# Shaping a nanobody against a SleB domain protein

Here is our target, a cell wall hydrolase SleB domain-containing protein from Rhodospirillales: MHDHPLSEQIDYLARTIYGEARGETDLGKQAVGWVVKNRANRGGWWGDDIVCVCVKPWQFSCWNENDPNRDKLLQVTLDDEVFAKCYSAALLVILDHCPDASVGSTHYHTRSVSPDWAKNKTPVGQIGSHLFYNDIQ

And here is the nanobody we start from: QVQLVESGGGLVQPGGSLRLSCAASGFTIEDLDMNWYRQVPGQGLEWVTSIDDIGDTLYADSVKGRFTVSRDNPKSTVSLQMNSLKPEDTGVYYCMAKPYGFLPLEHWGQGTQVTVSS

A model of the two together, with the target as the first chain:
Amino acid sequence: MHDHPLSEQIDYLARTIYGEARGETDLGKQAVGWVVKNRANRGGWWGDDIVCVCVKPWQFSCWNENDPNRDKLLQVTLDDEVFAKCYSAALLVILDHCPDASVGSTHYHTRSVSPDWAKNKTPVGQIGSHLFYNDIQ
Amino acid sequence: QVQLVESGGGLVQPGGSLRLSCAASGFTIEDLDMNWYRQVPGQGLEWVTSIDDIGDTLYADSVKGRFTVSRDNPKSTVSLQMNSLKPEDTGVYYCMAKPYGFLPLEHWGQGTQVTVSS
């Protein structure tokens, strides 16, 4: 697969941040955006570009056809103040106009849960409601 | 131990009202998408409503205008006010908490029965 156009990568990243981090701070939104970009840079199972990573099954449930949020995800525009902030975060991440607050992470989870893959791992950081990990295989 | 426990179900006549409650124990809900699903007899599990971590709500078309979801984060509870109930609303109502991130596990309650009949 070859890379999607830049406009699609920005749009899909913004919508993914909206689905995963719409209630997070600007820094938290940037960190989730960087996780997607870090996955794309590693390629392989994750996907070869940001669009591929965003839509790959098992990565982000907000893209699933049966997810109740899918229609909202597809219909939201820049008139929505929350989405506009997600779009701004996506732009900053894609253009390298903000540092990688996730510190190279490819994994994160909401701090109130304990997924099995995080057992015995030390997060590289907490940003808002999320714990980030850069050492998961 | 992490638990979600629903309550407030029962038998009600058509046109009546019920208020369901979902209480979380062992975890806090402020960072989670909270959801109501229902199991209608002879059919699959049906999404009813959601309230996300910033308070935005979504409703299935079949319940819009009749049902209202709300959350009380300090009490770790979610409520579902059901008005103008119809026989087709009969089912087992489940609360579900949905975390964000890589492969997070959804948490489901045990359900509460709602029966709407004359």
């Amino acid at each position: 697969m070859h890379d999607h156009p830049l406009s699609e990568q920005i749009d899909y990243l913004a919508r993914t941040i909206y689905g995963e981090a719409r209630g997070e701070t600007d820094l938290g939104k940037q960190a989730v955006g960087w996780v997607v970009k870090n996955r794309a840079n590693r390629g392989g199972w994750w996907g070869d570009d940001i669009v591929c990573v965003c839509v790959k099954p098992w990565q982000f449930s907000c893209w699933n056809e049966n997810d109740p949020n899918r229609d909202k995800l597809l219909q939201v525009t820049l008139d929505d103040e929350v989405f506009a902030k997600c779009y701004s975060a996506a732009l900053l991440v894609i253009l390298d106009h903000c540092p990688d607050a996730s510190v190279g992470s490819t994994h994160y989870h909401t701090r109130s849960v304990s997924p099995d893959w995080a057992k015995n791992k030390t997060p590289v950081g907490q940003i808002g409601s999320h714990l980030f990990y850069n050492d998961i295989q | 131990q992490v638990q979600l426990v629903e309550s407030g179900g029962g038998l009600v006549q058509p046109g009546g009202s019920l208020r369901l409650s979902c209480a979380a124990s062992g975890f806090t809900i402020e960072d989670l998408d909270m959801n109501w699903y229902r199991q209608v007899p002879g059919q699959g599990l049906e999404w009813v409503t959601s309230i996300d971590d910033i308070g935005d709500t979504l409703y299935a078309d079949s319940v819009k205008g009749r049902f209202t979801v709300s959350r009380d984060n300090p009490k770790s509870t979610v409520s579902l006010q059901m008005n103008s109930l119809k026989p087709e609303d009969t089912g087992v109502y489940y609360c579900m908490a949905k975390p964000y991130g890589f492969l997070p596990l959804e948490h489901w309650g045990q359900g509460t029965q709602v029966t709407v009949s004359s």

Let's walk around the site, numbering each chain sequentially rather than by an antibody scheme. The target offers a charged stretch around E20, R22 and E24, an aromatic cluster of W45, W46, H107 and W117, and a strand that runs through T110 into a loop. Its S61, D67, P68 and N69 are also within the nanobody's reach.

Every effect I report rests on a structure prediction model's score for the interface, so structures and outcomes alike are computed, not measured. Each design makes one substitution in the best sequence so far, which I call the incumbent.

## F102→N

We begin in CDR3 with F102→N, which is predicted to weaken binding. The phenylalanine rests against the target's aromatic cluster, while its backbone hydrogen bonds to target Y108 and W117. With asparagine, the nanobody cannot be placed reliably, so we have no new contacts to read. A small amide is probably a poor substitute for a ring among those aromatics.

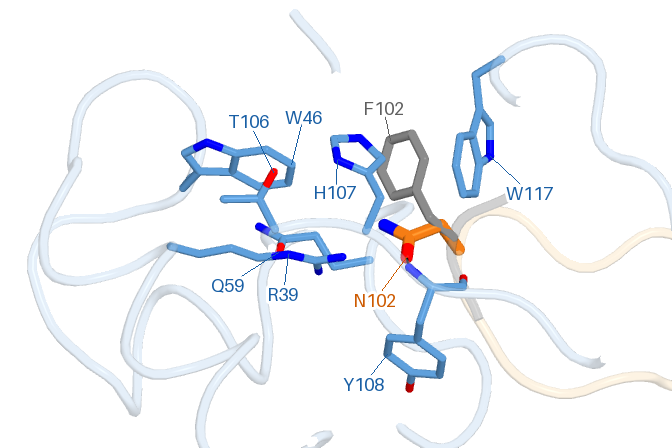
F102→N, with the old side chain gray, the new one orange, and target residues including W46, H107 and W117 blue. Throughout, dashed lines are the polar contacts of just the one model drawn; the description keeps to bonds found in a majority of the models.

## K98→Y

With K98→Y, also in CDR3, predicted affinity falls sharply. The lysine makes a hydrogen bond to target S61 and a salt bridge with target D67. The tyrosine design has no trustworthy pose, but I suspect a bulky, neutral ring fits badly where a flexible, positive side chain meets polar partners.

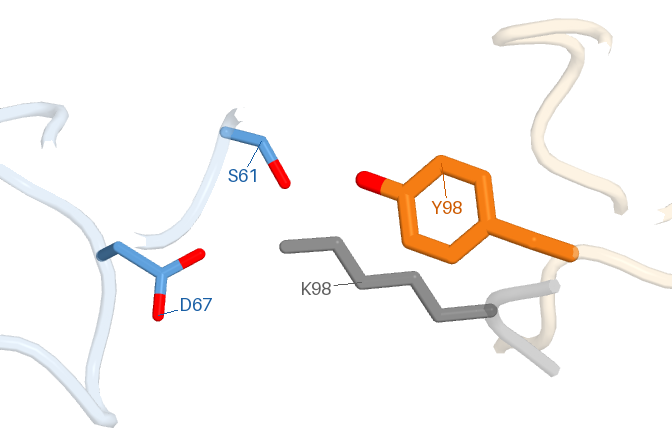
K98→Y, laid onto the incumbent's pose beside target S61 and D67.

## Y100→H

Y100→H, in the middle of CDR3, gives a poorer predicted binder. The tyrosine lies against target E20 and pairs its backbone with that of target T110. Where histidine would sit is uncertain. It keeps a flat ring, though a smaller and more polar one, which may cover this surface less well.

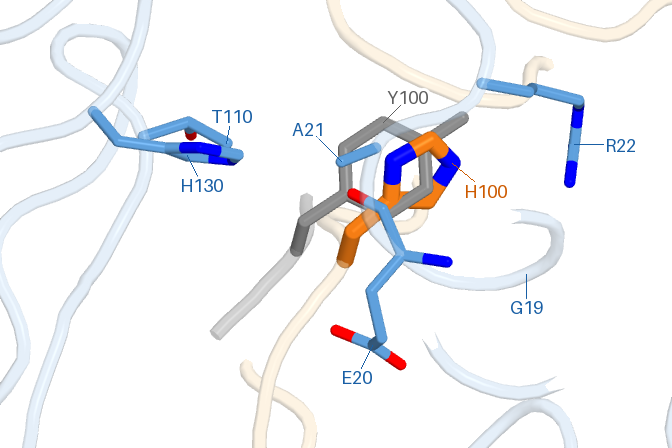
Y100→H near target E20, T110 and H130.

## L103→F

Further along CDR3, L103→F is inferior by the score. The leucine only grazes target W58, P115 and W117, and the phenylalanine design yields no dependable arrangement. Such light contacts don't explain the loss.

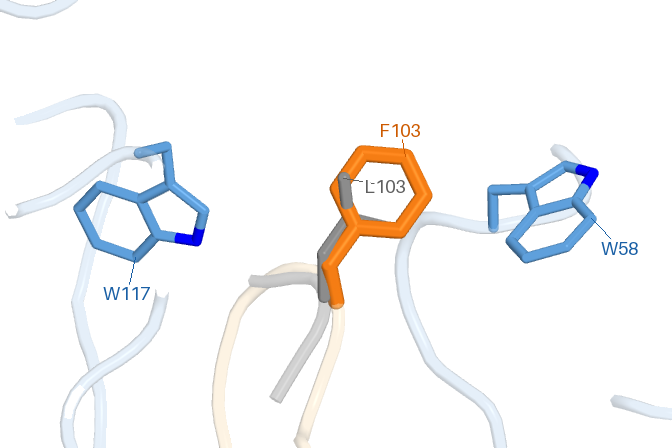
L103→F with target W58 and W117.

## L58→D

Over in CDR2, L58→D is predicted to destabilize the complex severely. The leucine leans on target N69; with aspartate, the docking becomes uncertain. A plausible reading is that a short carboxylate offers less packing surface and is costly to take out of water.

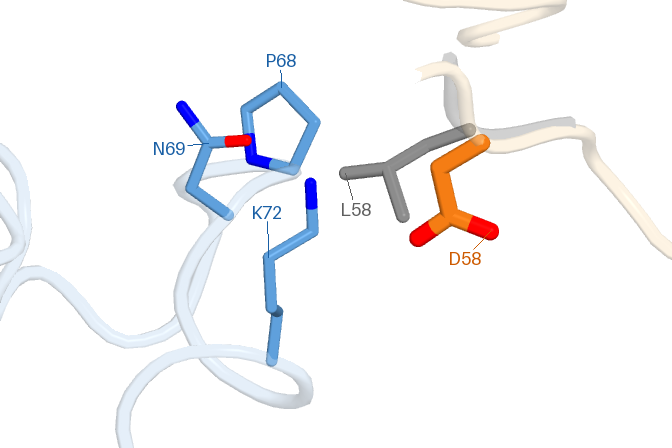
L58→D beside target P68, N69 and K72.

## F27→W

In CDR1, F27→W leaves predicted affinity about level. The phenylalanine just brushes target S112, whereas the larger tryptophan settles against target V113. But notice the neighbors: the nanobody's D31 loses its hydrogen bond to target S129, and its L32 comes away from target T110. Gain and loss seem to cancel, and the starting design remains the incumbent.

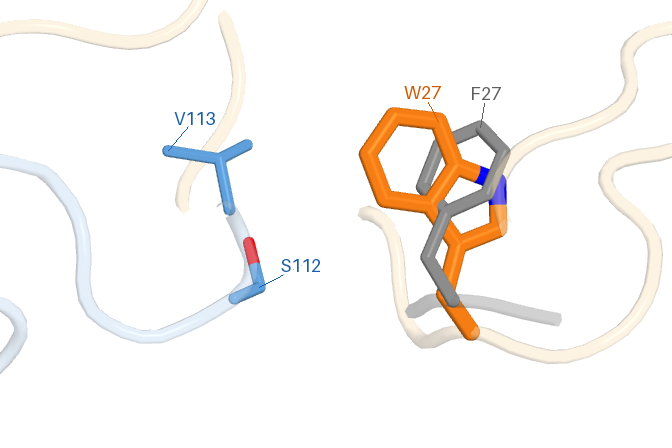
F27→W next to target S112 and V113.

## Y100→W

Back in CDR3, Y100→W makes a much poorer predicted binder. No reliable pose emerges, so we cannot confirm that the packing on target E20 or the backbone bonds to target T110 survive. Being aromatic appears insufficient here, and the indole may be too broad for the space tyrosine occupies.

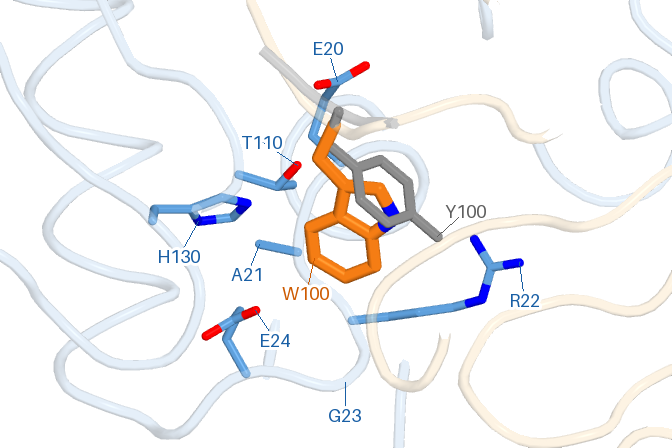
Y100→W among target E20, R22, T110 and H130.

## P99→D

Next door, P99→D is predicted to weaken binding greatly. This CDR3 proline sits against target V113, and the aspartate design cannot be positioned with confidence. Proline supplies a nonpolar surface and restricts the backbone, so the substitution could cost both packing and loop shape.

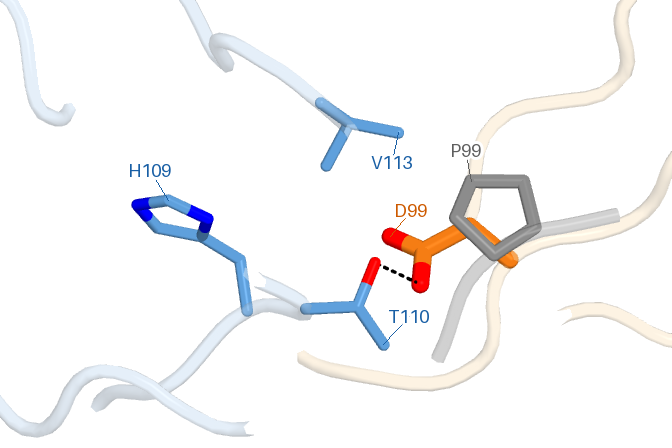
P99→D with target H109, T110 and V113.

## I54→Y

I54→Y, in CDR2, is far inferior by the score. The isoleucine nestles against target R22 and V82, a natural setting for a compact hydrocarbon. Tyrosine is longer and ends in a hydroxyl, so crowding is a possibility, though the new pose is too doubtful to tell us.

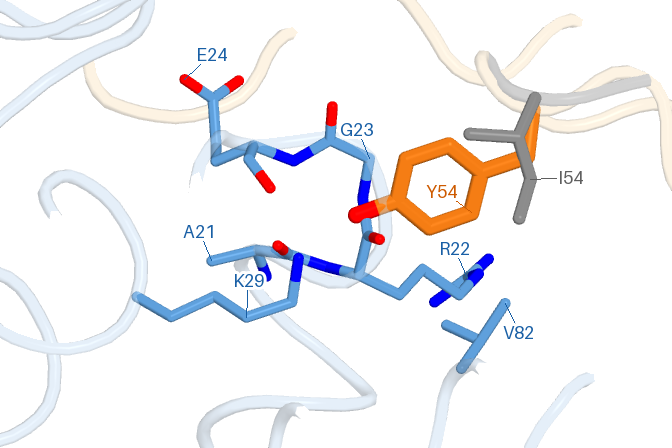
I54→Y, superimposed on the incumbent's pose near target R22, G23 and V82.

## Y100→P

Predicted affinity falls steeply with Y100→P in CDR3. Remember that the tyrosine uses its side chain on target E20 and its backbone on target T110. Proline has neither an aromatic ring nor a backbone amide hydrogen, so it could disturb both roles. That is an inference, since this design finds no convincing placement.

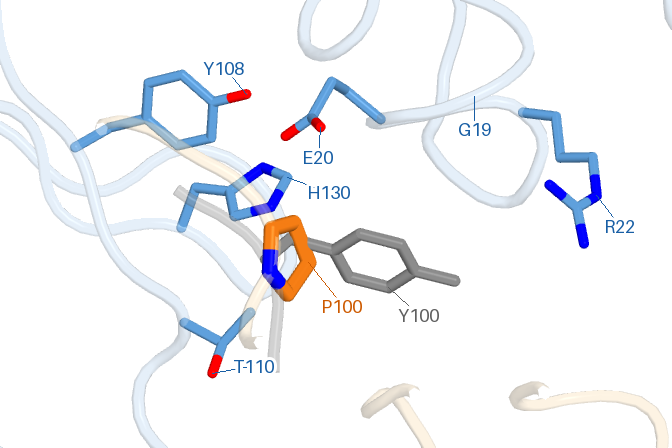
Y100→P near target E20, Y108 and T110.

## P99→Y

P99→Y is predicted to destabilize the complex badly. The proline's contact with target V113 gives way to an unresolved binding mode. A small acid and a large aromatic both fare poorly at this CDR3 position, which suggests that proline's compact, constrained shape is what matters.

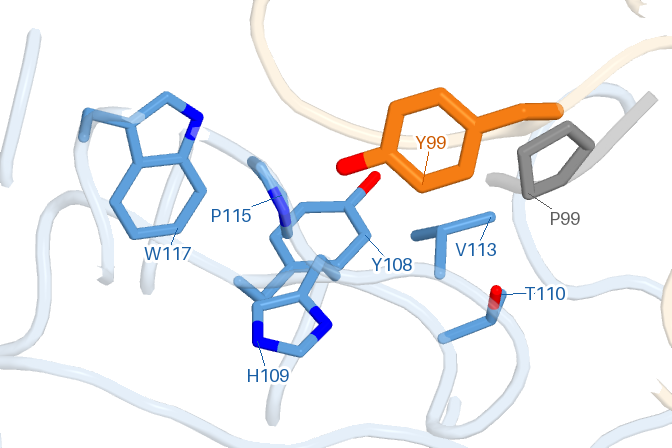
P99→Y alongside target T110, V113 and P115.

## Y100→Q

Y100→Q is a far poorer predicted binder than the incumbent. Glutamine can form hydrogen bonds, but it has no ring to lay against target E20, and its modelled position is unreliable. Its backbone could in principle still pair with target T110, so the side chain itself seems important to this part of CDR3.

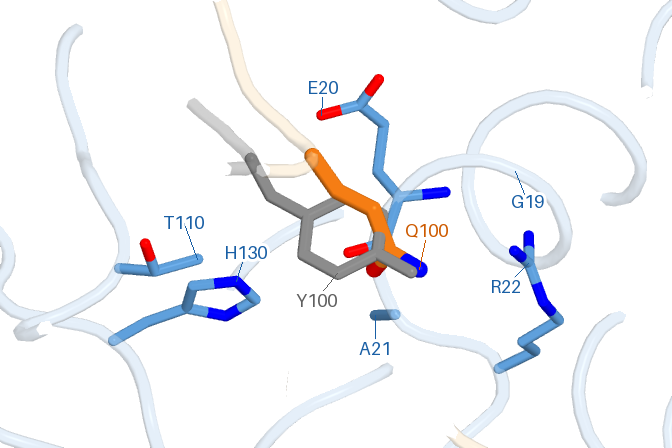
Y100→Q with target E20, R22 and T110.

## D53→Y

D53→Y, in CDR2, is predicted to strengthen binding. The aspartate holds a negative charge close to another, on target E24. Tyrosine instead hydrogen bonds to E24 and lies against target G23, where the absence of a side chain leaves room for a ring.

There is a price. The nanobody's D33 loses its salt bridge with target R22, and its D52 gives up both packing on R22 and a salt bridge with target K72. Replacing a likely repulsion with favorable contacts apparently outweighs that, and this design becomes the incumbent.

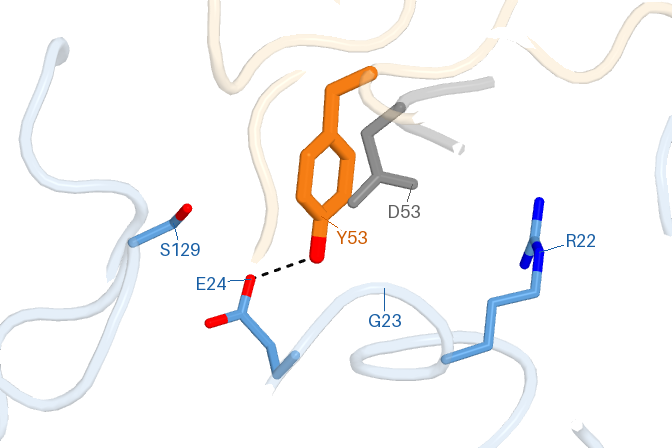
D53→Y beside target R22, G23 and E24.

## Y100→E

With Y53 carried forward, Y100→E in CDR3 is predicted to weaken binding drastically. The tyrosine's packing against target E20 is replaced by no settled pose at all. As with glutamine, the missing ring is a likely cause, and a carboxylate near E20 may add repulsion.

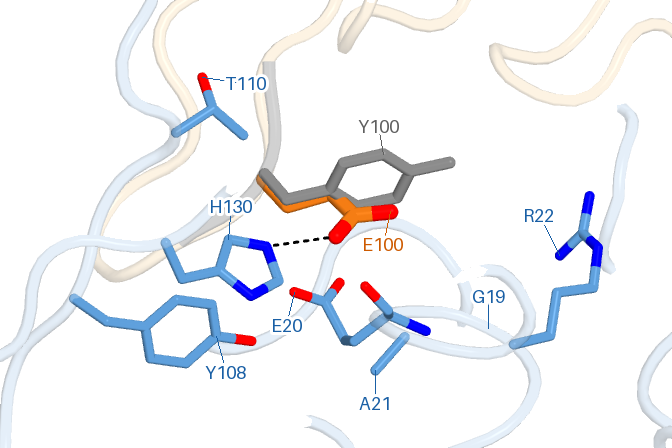
Y100→E near target E20, T110 and H130.

## L105→P

L105→P, toward the end of CDR3, is predicted to stabilize the complex. The leucine has no consistent contact with the target, while proline tucks against the target loop at V113, S114 and P115. Its compact ring seems to suit that surface, and it may also steady CDR3. The new incumbent carries both Y53 and P105.

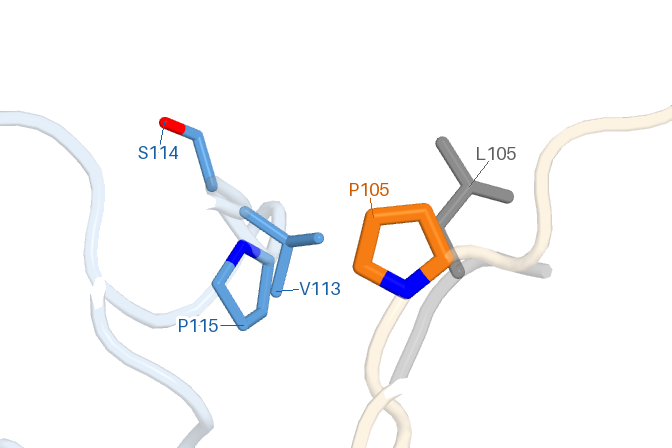
L105→P with target V113, S114 and P115.

## Y53→H

Returning to CDR2, Y53→H is greatly inferior by the score. In the incumbent, the tyrosine covers target G23 and E24 and hydrogen bonds to the latter. Histidine may be too short to do both jobs, although its placement is too uncertain to check. We keep the tyrosine.

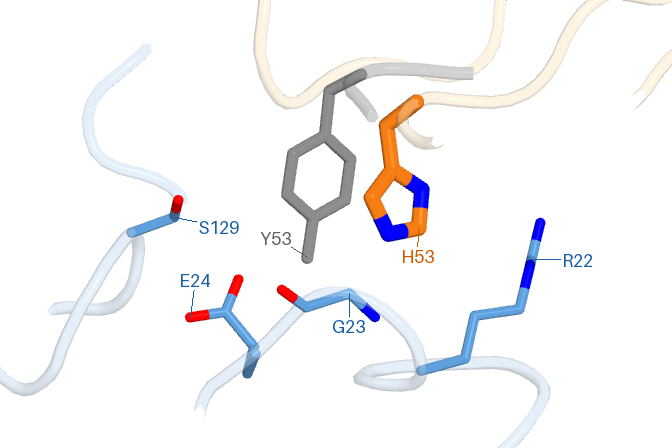
Y53→H next to target G23 and E24.

## E30→D

E30→D, in CDR1, is essentially tied with the incumbent by the score. The glutamate forms a salt bridge with target R111, whereas the shorter aspartate makes no lasting contact. That bridge therefore seems to contribute little, but with nothing gained, E30 stays.

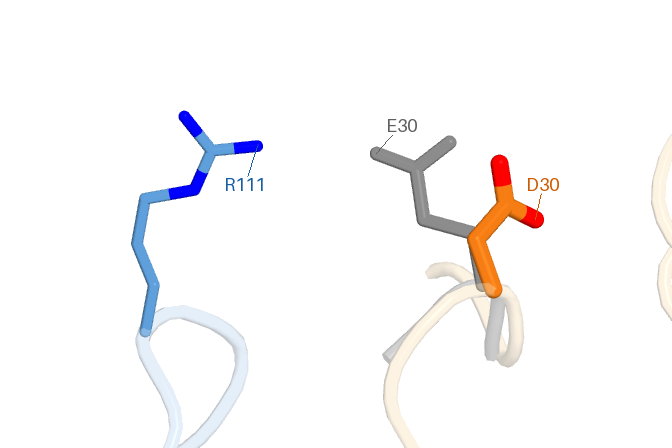
E30→D with target R111.

## D53→Y and L105→P together

The best design overall carries these two substitutions. It is a far better predicted binder than the start, and its interface is modelled with moderate confidence.

Here is its sequence: QVQLVESGGGLVQPGGSLRLSCAASGFTIEDLDMNWYRQVPGQGLEWVTSIDYIGDTLYADSVKGRFTVSRDNPKSTVSLQMNSLKPEDTGVYYCMAKPYGFLPPEHWGQGTQVTVSS

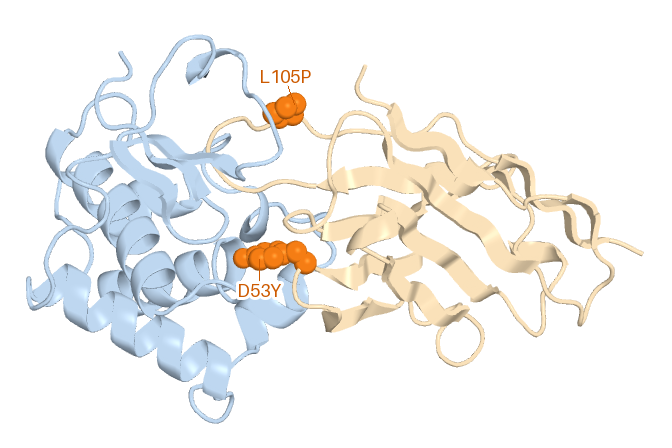
The whole final complex, with the target pale blue, the nanobody pale orange, and the side chains from D53→Y and L105→P as orange spheres.

So what does this target want from a binder? The predictions favor a CDR3 that pairs its backbone with the target strand at Y108 and T110. On that loop they favor lysine at 98 reaching target S61, proline at 99 against target V113, tyrosine at 100 over target E20, and phenylalanine at 102 in the aromatic cluster. A proline at 105 extends the packing along the target loop from V113 to P115.

In CDR2, they favor tyrosine at 53, able to cover target G23 and hydrogen bond to E24, with aliphatic side chains at 54 and 58. CDR1 looks more forgiving, at least for conservative substitutions at 27 and 30.

As for what to avoid, the predictions argue against acids at binder positions 53, 58, 99 and 100, against new aromatic rings at 54, 98, 99 and 103, and against a small polar residue at 102. They also discourage treating rings as interchangeable: histidine does not stand in for tyrosine at 53, and neither histidine nor tryptophan does so at 100.